Biochemist: The target is an FeS cluster biogenesis domain-containing protein from Lactobacillaceae, or possibly one domain of it, and the binder is a nanobody.

Target: MELEIDAAVQAKLLSKLGPDKRVLLSYNDGVGPYSHHGLIALQVDFQIVIIAADMPMTDYEASLTTNLGTWYVKGYSTSLLDERMRLTLNTTYGTIQLSGNEMIDDNVEIVDASHNV

Starting nanobody: QVQLVESGGGVVQPGRSLRLSCAASGFTSSILAMGWYRQAPGKQRELVARIVIITGATNYADSVKGRFTISRDNSKNTMYLQMNSLKPEDTAVYYCAAKSLSGRGRQILHWGQGTQVTVSS

Backbone model:
């Protein structure tokens, strides 16, 4: 599975990345340490989650090949993903969009969890 | 057409149980999550339980944790809410809801018509 990250999205990530970080494309379904566990909304979106390299990777057993290195996904969420995908910026709303054969998610948030101890 | 049809509401005494059902039909796109909302007179509609379809993961409002259980019958496209140890404050109209994915990546919220639950002596 491959993910191309557009330059505009890379710019939003630049200050958060580094050799001591890992990046997850995380289905925010209330499962695991990086999903919201409280009941807020029926919505279930993907998030770009940045963690420290020593933080747990439970459930993130699948990987994506990206132009920013290897990113990780929950194995069961791969059924929602395509073999070739892109992250692009919606310039009207400043929101990040995930697309493959069609749009997958039109509101992907960046979450820096590398400082949440 | 997309339809969500609730059933199983009624009048019960405190401490008793009810089971709500929601039959889903007419969906041509993926259902991502289903849930139950409730609205008491003069209150805002609140989400009380959610099930994420692909994983079966469930989440609950604090006010119903340990008393309510959401479940889904994969073979019948039907969602349930088992409501145990009912209290007068659970009195509300209960709405089945579903979140589906459009071809534009937007999640669209669908509502049922509601079913009344009344908990009183």
């Amino acid at each position: 599975m491959e993910l191309e990250i557009d330059a505009a999205v890379q710019a939003k990530l630049l200050s958060k990345l580094g050799p001591d970080k890992r990046v997850l494309l995380s289905y925010n379904d209330g499962v695991g340490p990086y999903s919201h566990h409280g009941l807020i909304a029926l919505q279930v979106d993907f998030q770009i989650v940045i963690i420290a390299a020593d933080m747990p990777m439970t459930d993130y057993e699948a990987s994506l090949t990206t132009n920013l290195g290897t990113w990780y996904v929950k194995g069961y969420s791969t059924s929602l993903l395509d073999e070739r995908m892109r992250l692009t910026l919606n310039t009207t709303y400043g929101t990040i969009q995930l697309s493959g054969n069609e749009m997958i998610d039109d509101n992907v948030e960046i979450v820096d969890a590398s400082h949440n101890v | 057409q997309v339809q969500l049809v609730e059933s199983g509401g009624g009048v019960v005494q405190p401490g008793r149980s009810l089971r709500l059902s929601c039959a889903a039909s007419g969906f041509t796109s993926s259902i991502l999550a289903m849930g139950w909302y409730r609205q008491a007179p003069g209150k805002q509609r609140e989400l009380v339980a959610r099930i994420v379809i692909i994983t079966g993961a469930t989440n609950y409002a604090d006010s119903v944790k340990g008393r309510f259980t959401i479940s889904r019958d994969n073979s019948k496209n039907t969602m349930y809410l088992q409501m145990n140890s009912l209290k007068p404050e659970d009195t509300a109209v209960y709405y089945c809801a579903a979140k589906s994915l459009s071809g534009r990546g937007r999640q669209i919220l669908h509502w049922g018509q509601g079913t009344q639950v009344t908990v009183s002596s």

Where do they meet, numbering each chain sequentially rather than by an antibody scheme?

Structural biologist: Mostly on target loops. Target Leu42 lies against binder Ala33, Leu47, Arg50 and Lys99. The binder's CDR2 loop reaches target Asp29 and the helical Tyr76 and Leu80, while CDR3 meets target Gln43 to Asp45 and Asp106. All structures and changes in binding here are computed, not measured.

Biochemist: What happens with binder alanine 33 to valine, valine 52 to threonine and glycine 103 to serine?

Structural biologist: That design is expected to be a much weaker binder than the start. Originally, Ala33 touches target Leu42, Val52 rests on target Asp29, and Gly103 grazes target Glu102 and Met103. The variant cannot be placed reliably, and no single swap can be blamed.

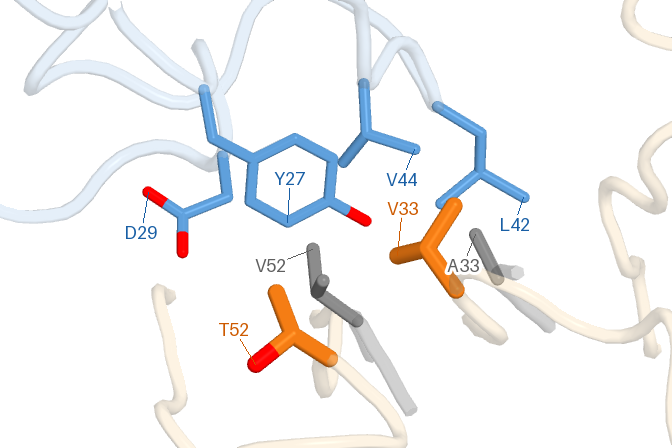
Alanine 33 to valine and valine 52 to threonine, old side chains gray and new orange, with target Asp29 and Leu42 in blue. In every panel, a dashed line is a polar contact in that particular model; the text goes by what most predictions agree on, which may be fewer bonds.

Biochemist: And glutamine 107 to asparagine?

Structural biologist: The prediction is a weaker binder than the start. Gln107 lies against target Gln43 and hydrogen-bonds to target Asp45 and the Val44 backbone. A shorter amide may not reach them all, though its placement is uncertain.

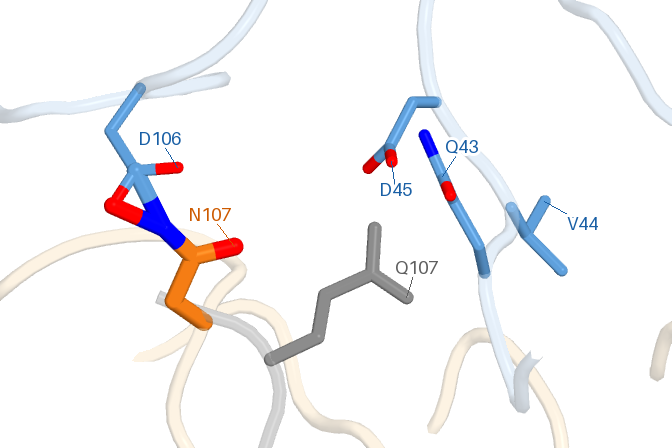
Glutamine 107 to asparagine, with target Gln43, Val44 and Asp45.

Biochemist: What about alanine 97 to tryptophan?

Structural biologist: A much weaker binder is expected, so the start stays. Ala97 only brushes target Leu42. There may be no room for an indole, but no dependable structure confirms that.

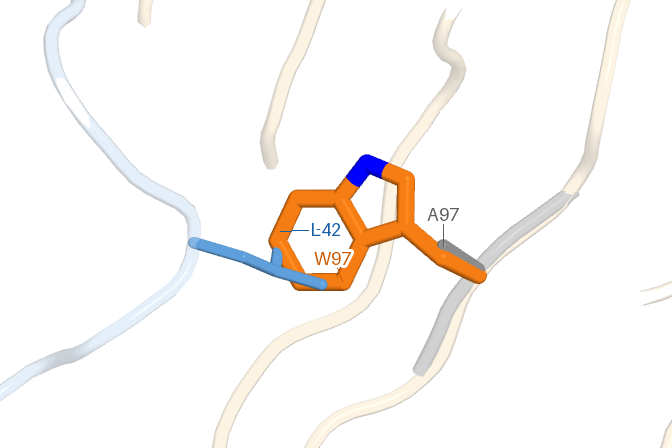
Alanine 97 to tryptophan, overlaid on the earlier pose beside target Leu42.

Biochemist: How about alanine 33 to valine, leucine 101 to arginine and glutamine 107 to asparagine?

Structural biologist: This is expected to be a much stronger binder, and becomes the best design so far. Val33 keeps target Leu42 and adds Val44. Where Leu101 grazed target Ile104, Arg101 lies against target Leu80 and hydrogen-bonds to its backbone. Asn107 retains only the bond to the target's Val44 backbone.

Elsewhere, binder Leu32 gains target Val44 and binder Tyr37 bonds to the target's Leu42 backbone, while binder Arg50 and Lys99 lose bonds to target Gln43. Arginine's long reach and hydrogen-bonding tip plausibly help, but that swap is not isolated.

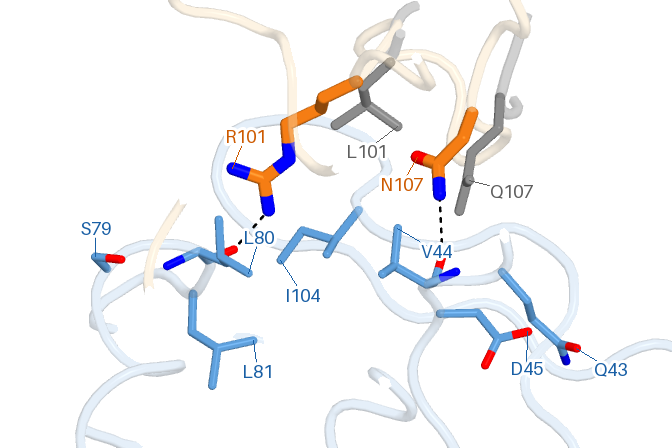
Glutamine 107 to asparagine and leucine 101 to arginine, with target Val44, Leu80 and Ile104.

Biochemist: From there, glycine 35 to glutamine, isoleucine 54 to aspartate and arginine 106 to glycine?

Structural biologist: Expect a much weaker binder. Beforehand, Gly35 skims target Leu42, Ile54 nestles among target Tyr27, Tyr76 and Leu80, and Arg106 forms a salt bridge with target Asp106. The new arrangement is unclear, but placing a charge in a hydrophobic patch and removing a salt bridge could both hurt.

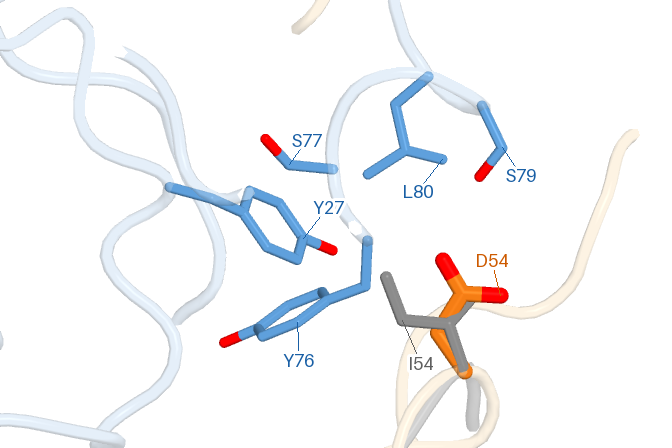
Isoleucine 54 to aspartate, overlaid on the earlier pose with target Tyr27, Tyr76 and Leu80.

Biochemist: What of valine 33 to tyrosine, threonine 55 to tyrosine and arginine 101 to isoleucine?

Structural biologist: The design is predicted to be a much weaker binder. The swaps replace Val33 against target Leu42 and Val44, Thr55 against target Tyr76, and Arg101 against target Leu80. Without a reliable structure, I can only infer that the rings may crowd the interface, while isoleucine cannot supply arginine's hydrogen bond.

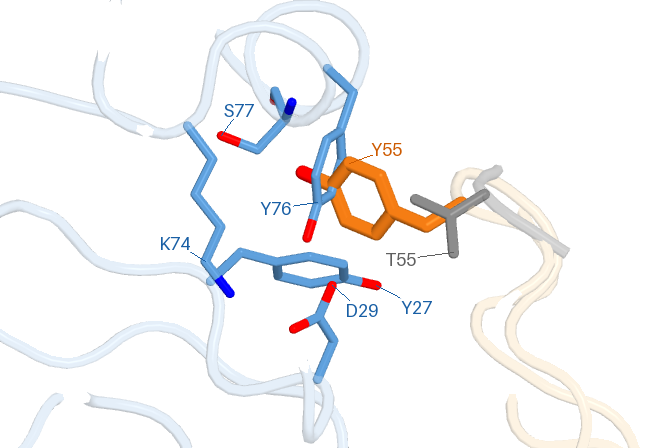
Threonine 55 to tyrosine, overlaid on the earlier pose with target Asp29 and Tyr76.

Biochemist: And glycine 103 to serine, arginine 104 to serine and asparagine 107 to glutamine?

Structural biologist: Together they are expected to make a weaker binder. Both serines remain marginal contacts near target Met103, and Gln107 keeps the bond to the target's Val44 backbone. The cost may lie elsewhere: despite regained bonds to target Gln43, binder Arg101 leaves target Leu80 for Ile104, and binder Gly105 loses its backbone bond with target Met103.

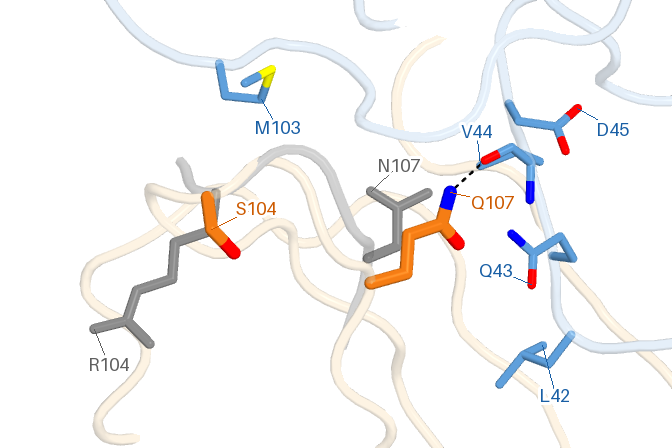
Asparagine 107 to glutamine and arginine 104 to serine, with target Val44 and Met103.

Biochemist: What does isoleucine 54 to arginine do?

Structural biologist: It is expected to give a much weaker binder. The target's Tyr27, Tyr76 and Leu80 probably suit compact, nonpolar isoleucine better than a long charged chain, although arginine's contacts are unresolved.

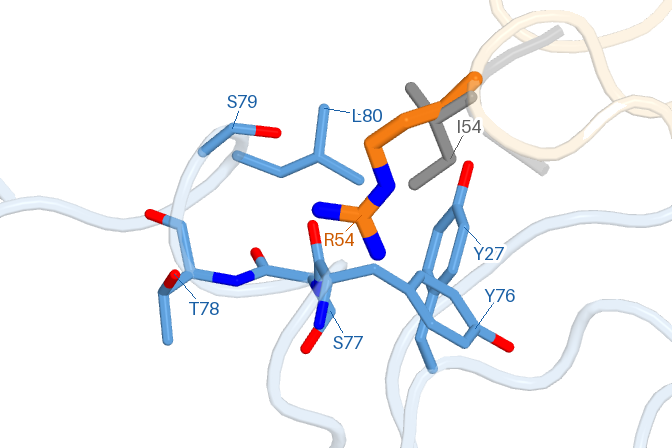
Isoleucine 54 to arginine, overlaid on the earlier pose with target Tyr27, Tyr76 and Leu80.

Biochemist: How about arginine 50 to glutamate, lysine 99 to glutamine and arginine 106 to lysine?

Structural biologist: A much weaker binder is predicted. Arg50 lies against target Leu39 and Leu42 and bonds to the Asp29 backbone, Lys99 bonds to the target's Leu42 backbone, and Arg106 pairs with target Asp106. No trustworthy arrangement emerges, but glutamate cannot donate hydrogen bonds as arginine does, and target Asp29 might repel it.

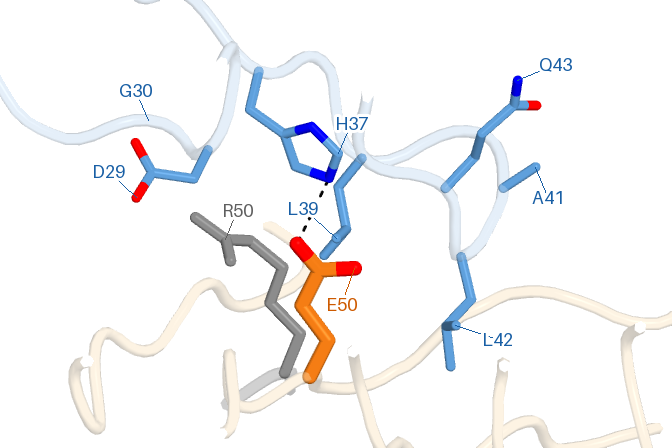
Arginine 50 to glutamate, with target Asp29, Leu39 and Leu42.

Biochemist: And threonine 55 to histidine, alanine 57 to histidine and arginine 104 to tyrosine?

Structural biologist: This one is expected to be a stronger binder, so all three swaps carry forward. Thr55 simply touched target Tyr76, whereas His55 hydrogen-bonds to target Asp29 and Tyr76 and reaches Val31. His57 rests on target Val31, which alanine hardly reached, and binder Arg50 regains the target's Gln43 backbone. Tyr104 stays peripheral, so CDR2 seems the likelier source of the gain, though the swaps are not separated.

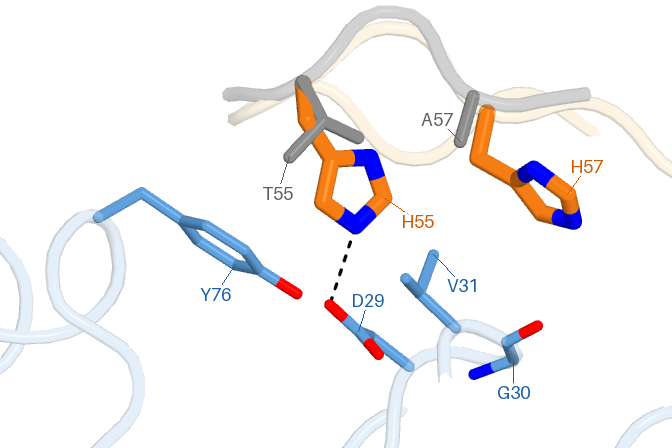
Threonine 55 and alanine 57 to histidine, with target Asp29, Val31 and Tyr76.

Biochemist: What about isoleucine 54 to tryptophan?

Structural biologist: Against the best design so far, it is expected to be a much weaker binder. Here Ile54 contacts target Tyr76 and Leu80. Tryptophan's placement is uncertain, but the outcome suggests that shape matters as well as hydrophobicity.

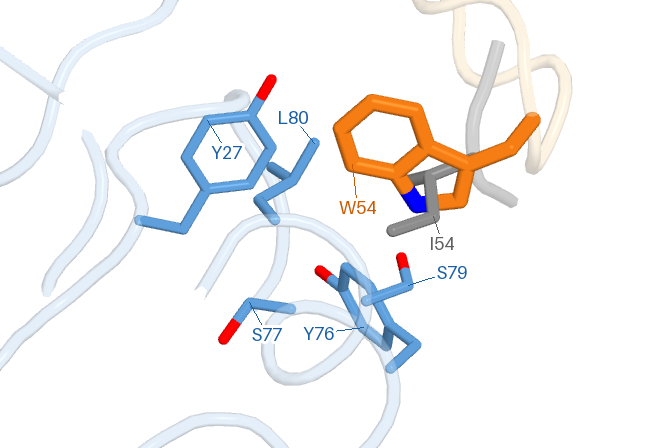
Isoleucine 54 to tryptophan, with target Tyr27, Tyr76 and Leu80.

Biochemist: And methionine 34 to tyrosine?

Structural biologist: That is predicted to make a weaker binder. Either residue scarcely reaches target Leu42, so the contacts do not explain it.

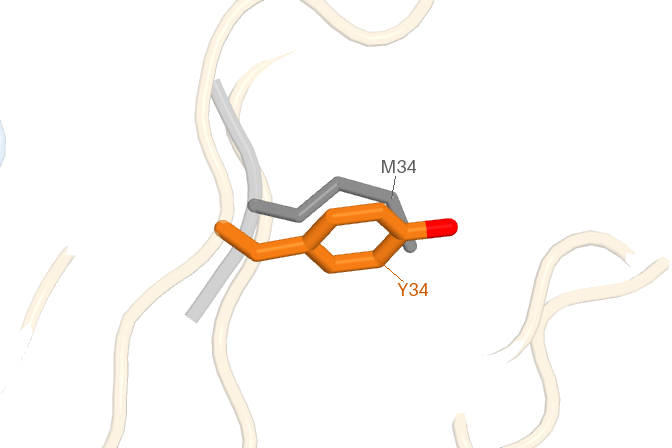
Methionine 34 to tyrosine, with no target residue close enough to draw.

Biochemist: What follows from glycine 105 to lysine?

Structural biologist: The expectation is a weaker binder. Gly105 makes backbone hydrogen bonds with target Met103 and Asp106, while Lys105 merely grazes Met103. Binder Leu32 and Asn107 also lose contacts with target Val44, and binder Arg101 no longer rests against target Leu80. Glycine may permit a loop shape that lysine disfavors.

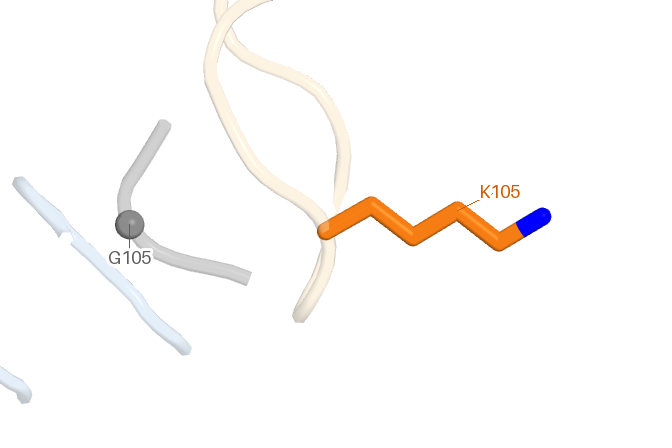
Glycine 105 to lysine, with the old binder overlaid on the new pose and no target residue close enough to draw.

Biochemist: How does histidine 55 to serine fare?

Structural biologist: It is expected to be a stronger binder, and becomes the best design so far. Ser55 keeps the hydrogen bond to target Asp29 and still touches Tyr76, but gives up the Tyr76 bond and Val31 contact. Binder His57 now settles against target Gly30, and binder Asn59 against target Leu39. Perhaps the smaller residue lets its neighbors sit closer.

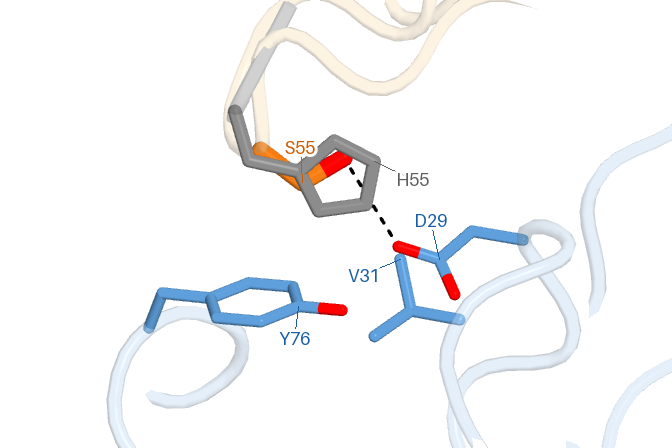
Histidine 55 to serine, with target Asp29, Val31 and Tyr76.

Biochemist: And valine 52 to threonine, arginine 101 to leucine and glycine 103 to serine?

Structural biologist: They are predicted to yield a much weaker binder. Thr52 keeps target Asp29 but loses Val44. Leu101 gives up target Leu80 and just brushes Ile104. Ser103 and binder Gly105 both lose backbone bonds with target Met103. Any of these losses could contribute.

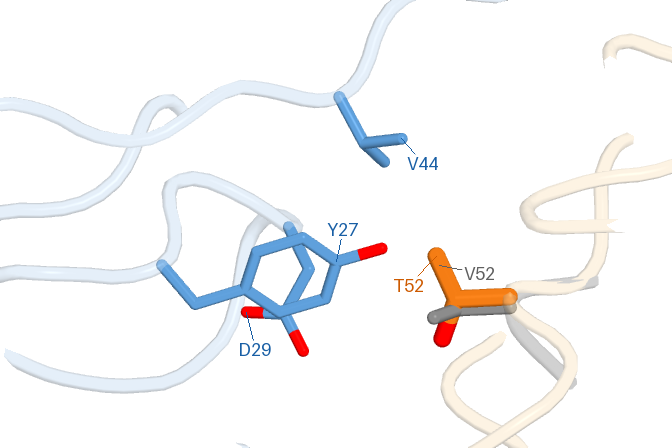
Valine 52 to threonine, with target Tyr27, Asp29 and Val44.

Biochemist: What about valine 33 to tyrosine, isoleucine 54 to threonine and arginine 101 to serine?

Structural biologist: A much weaker binder is expected. Tyrosine may be too large for Val33's place against target Leu42 and Val44. Threonine offers less nonpolar surface to target Tyr27, Tyr76 and Leu80, and serine lacks arginine's reach toward Leu80. These are inferences, since the complex is poorly defined.

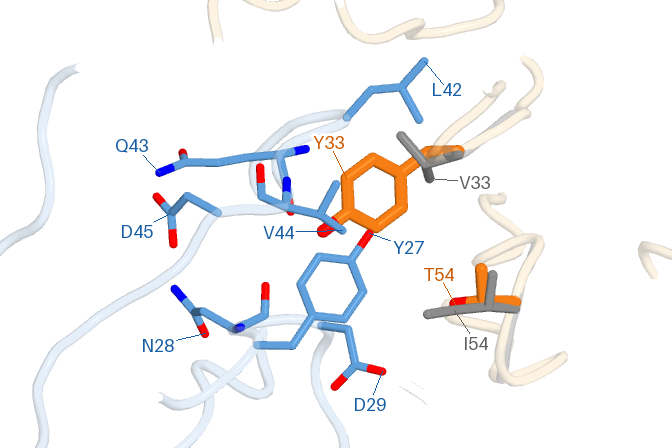
Isoleucine 54 to threonine and valine 33 to tyrosine, overlaid on the earlier pose with target Tyr27, Leu42 and Val44.

Biochemist: Which design is best overall?

Structural biologist: The one that introduces Ser55, also carrying Val33, His57, Arg101, Tyr104 and Asn107. It is expected to be a much stronger binder than the start, with a confidently modelled interface.

Final nanobody: QVQLVESGGGVVQPGRSLRLSCAASGFTSSILVMGWYRQAPGKQRELVARIVIISGHTNYADSVKGRFTISRDNSKNTMYLQMNSLKPEDTAVYYCAAKSRSGYGRNILHWGQGTQVTVSS

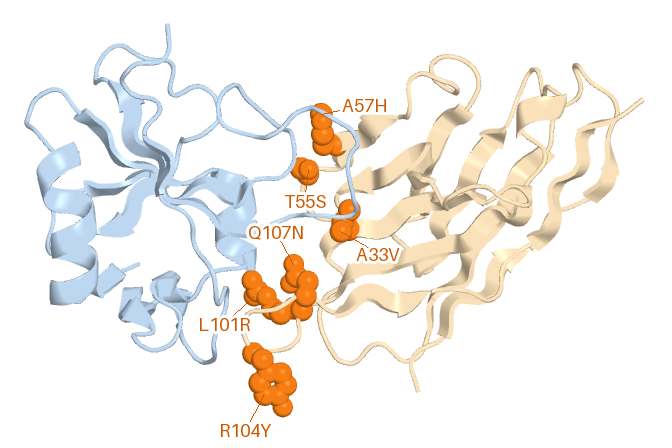
The final complex, target pale blue and binder pale orange, with side chains that differ from the start as orange spheres.

Biochemist: So what does this target want from a binder?

Structural biologist: The predictions favor modest nonpolar side chains, binder Leu32, Val33, Leu47 and Val52, around target Leu42 and Val44, with binder Ile54 against target Tyr27, Tyr76 and Leu80. They favor side chains that hydrogen-bond to the target's backbone, as binder Tyr37, Arg50, His57, Lys99, Arg101 and Asn107 do. Small, polar Ser55 suits target Asp29, binder Arg106 pairs with target Asp106, and binder glycines 103 and 105 lie backbone to backbone with target Met103. Several of these preferences rest only on contacts or grouped swaps.

The clearest things to avoid, from single swaps in the binder, are arginine or tryptophan at 54 and tryptophan at 97, followed by lysine at 105 and tyrosine at 34. Context matters too: Asn107 is disfavored alone, yet belongs to the design predicted to bind best.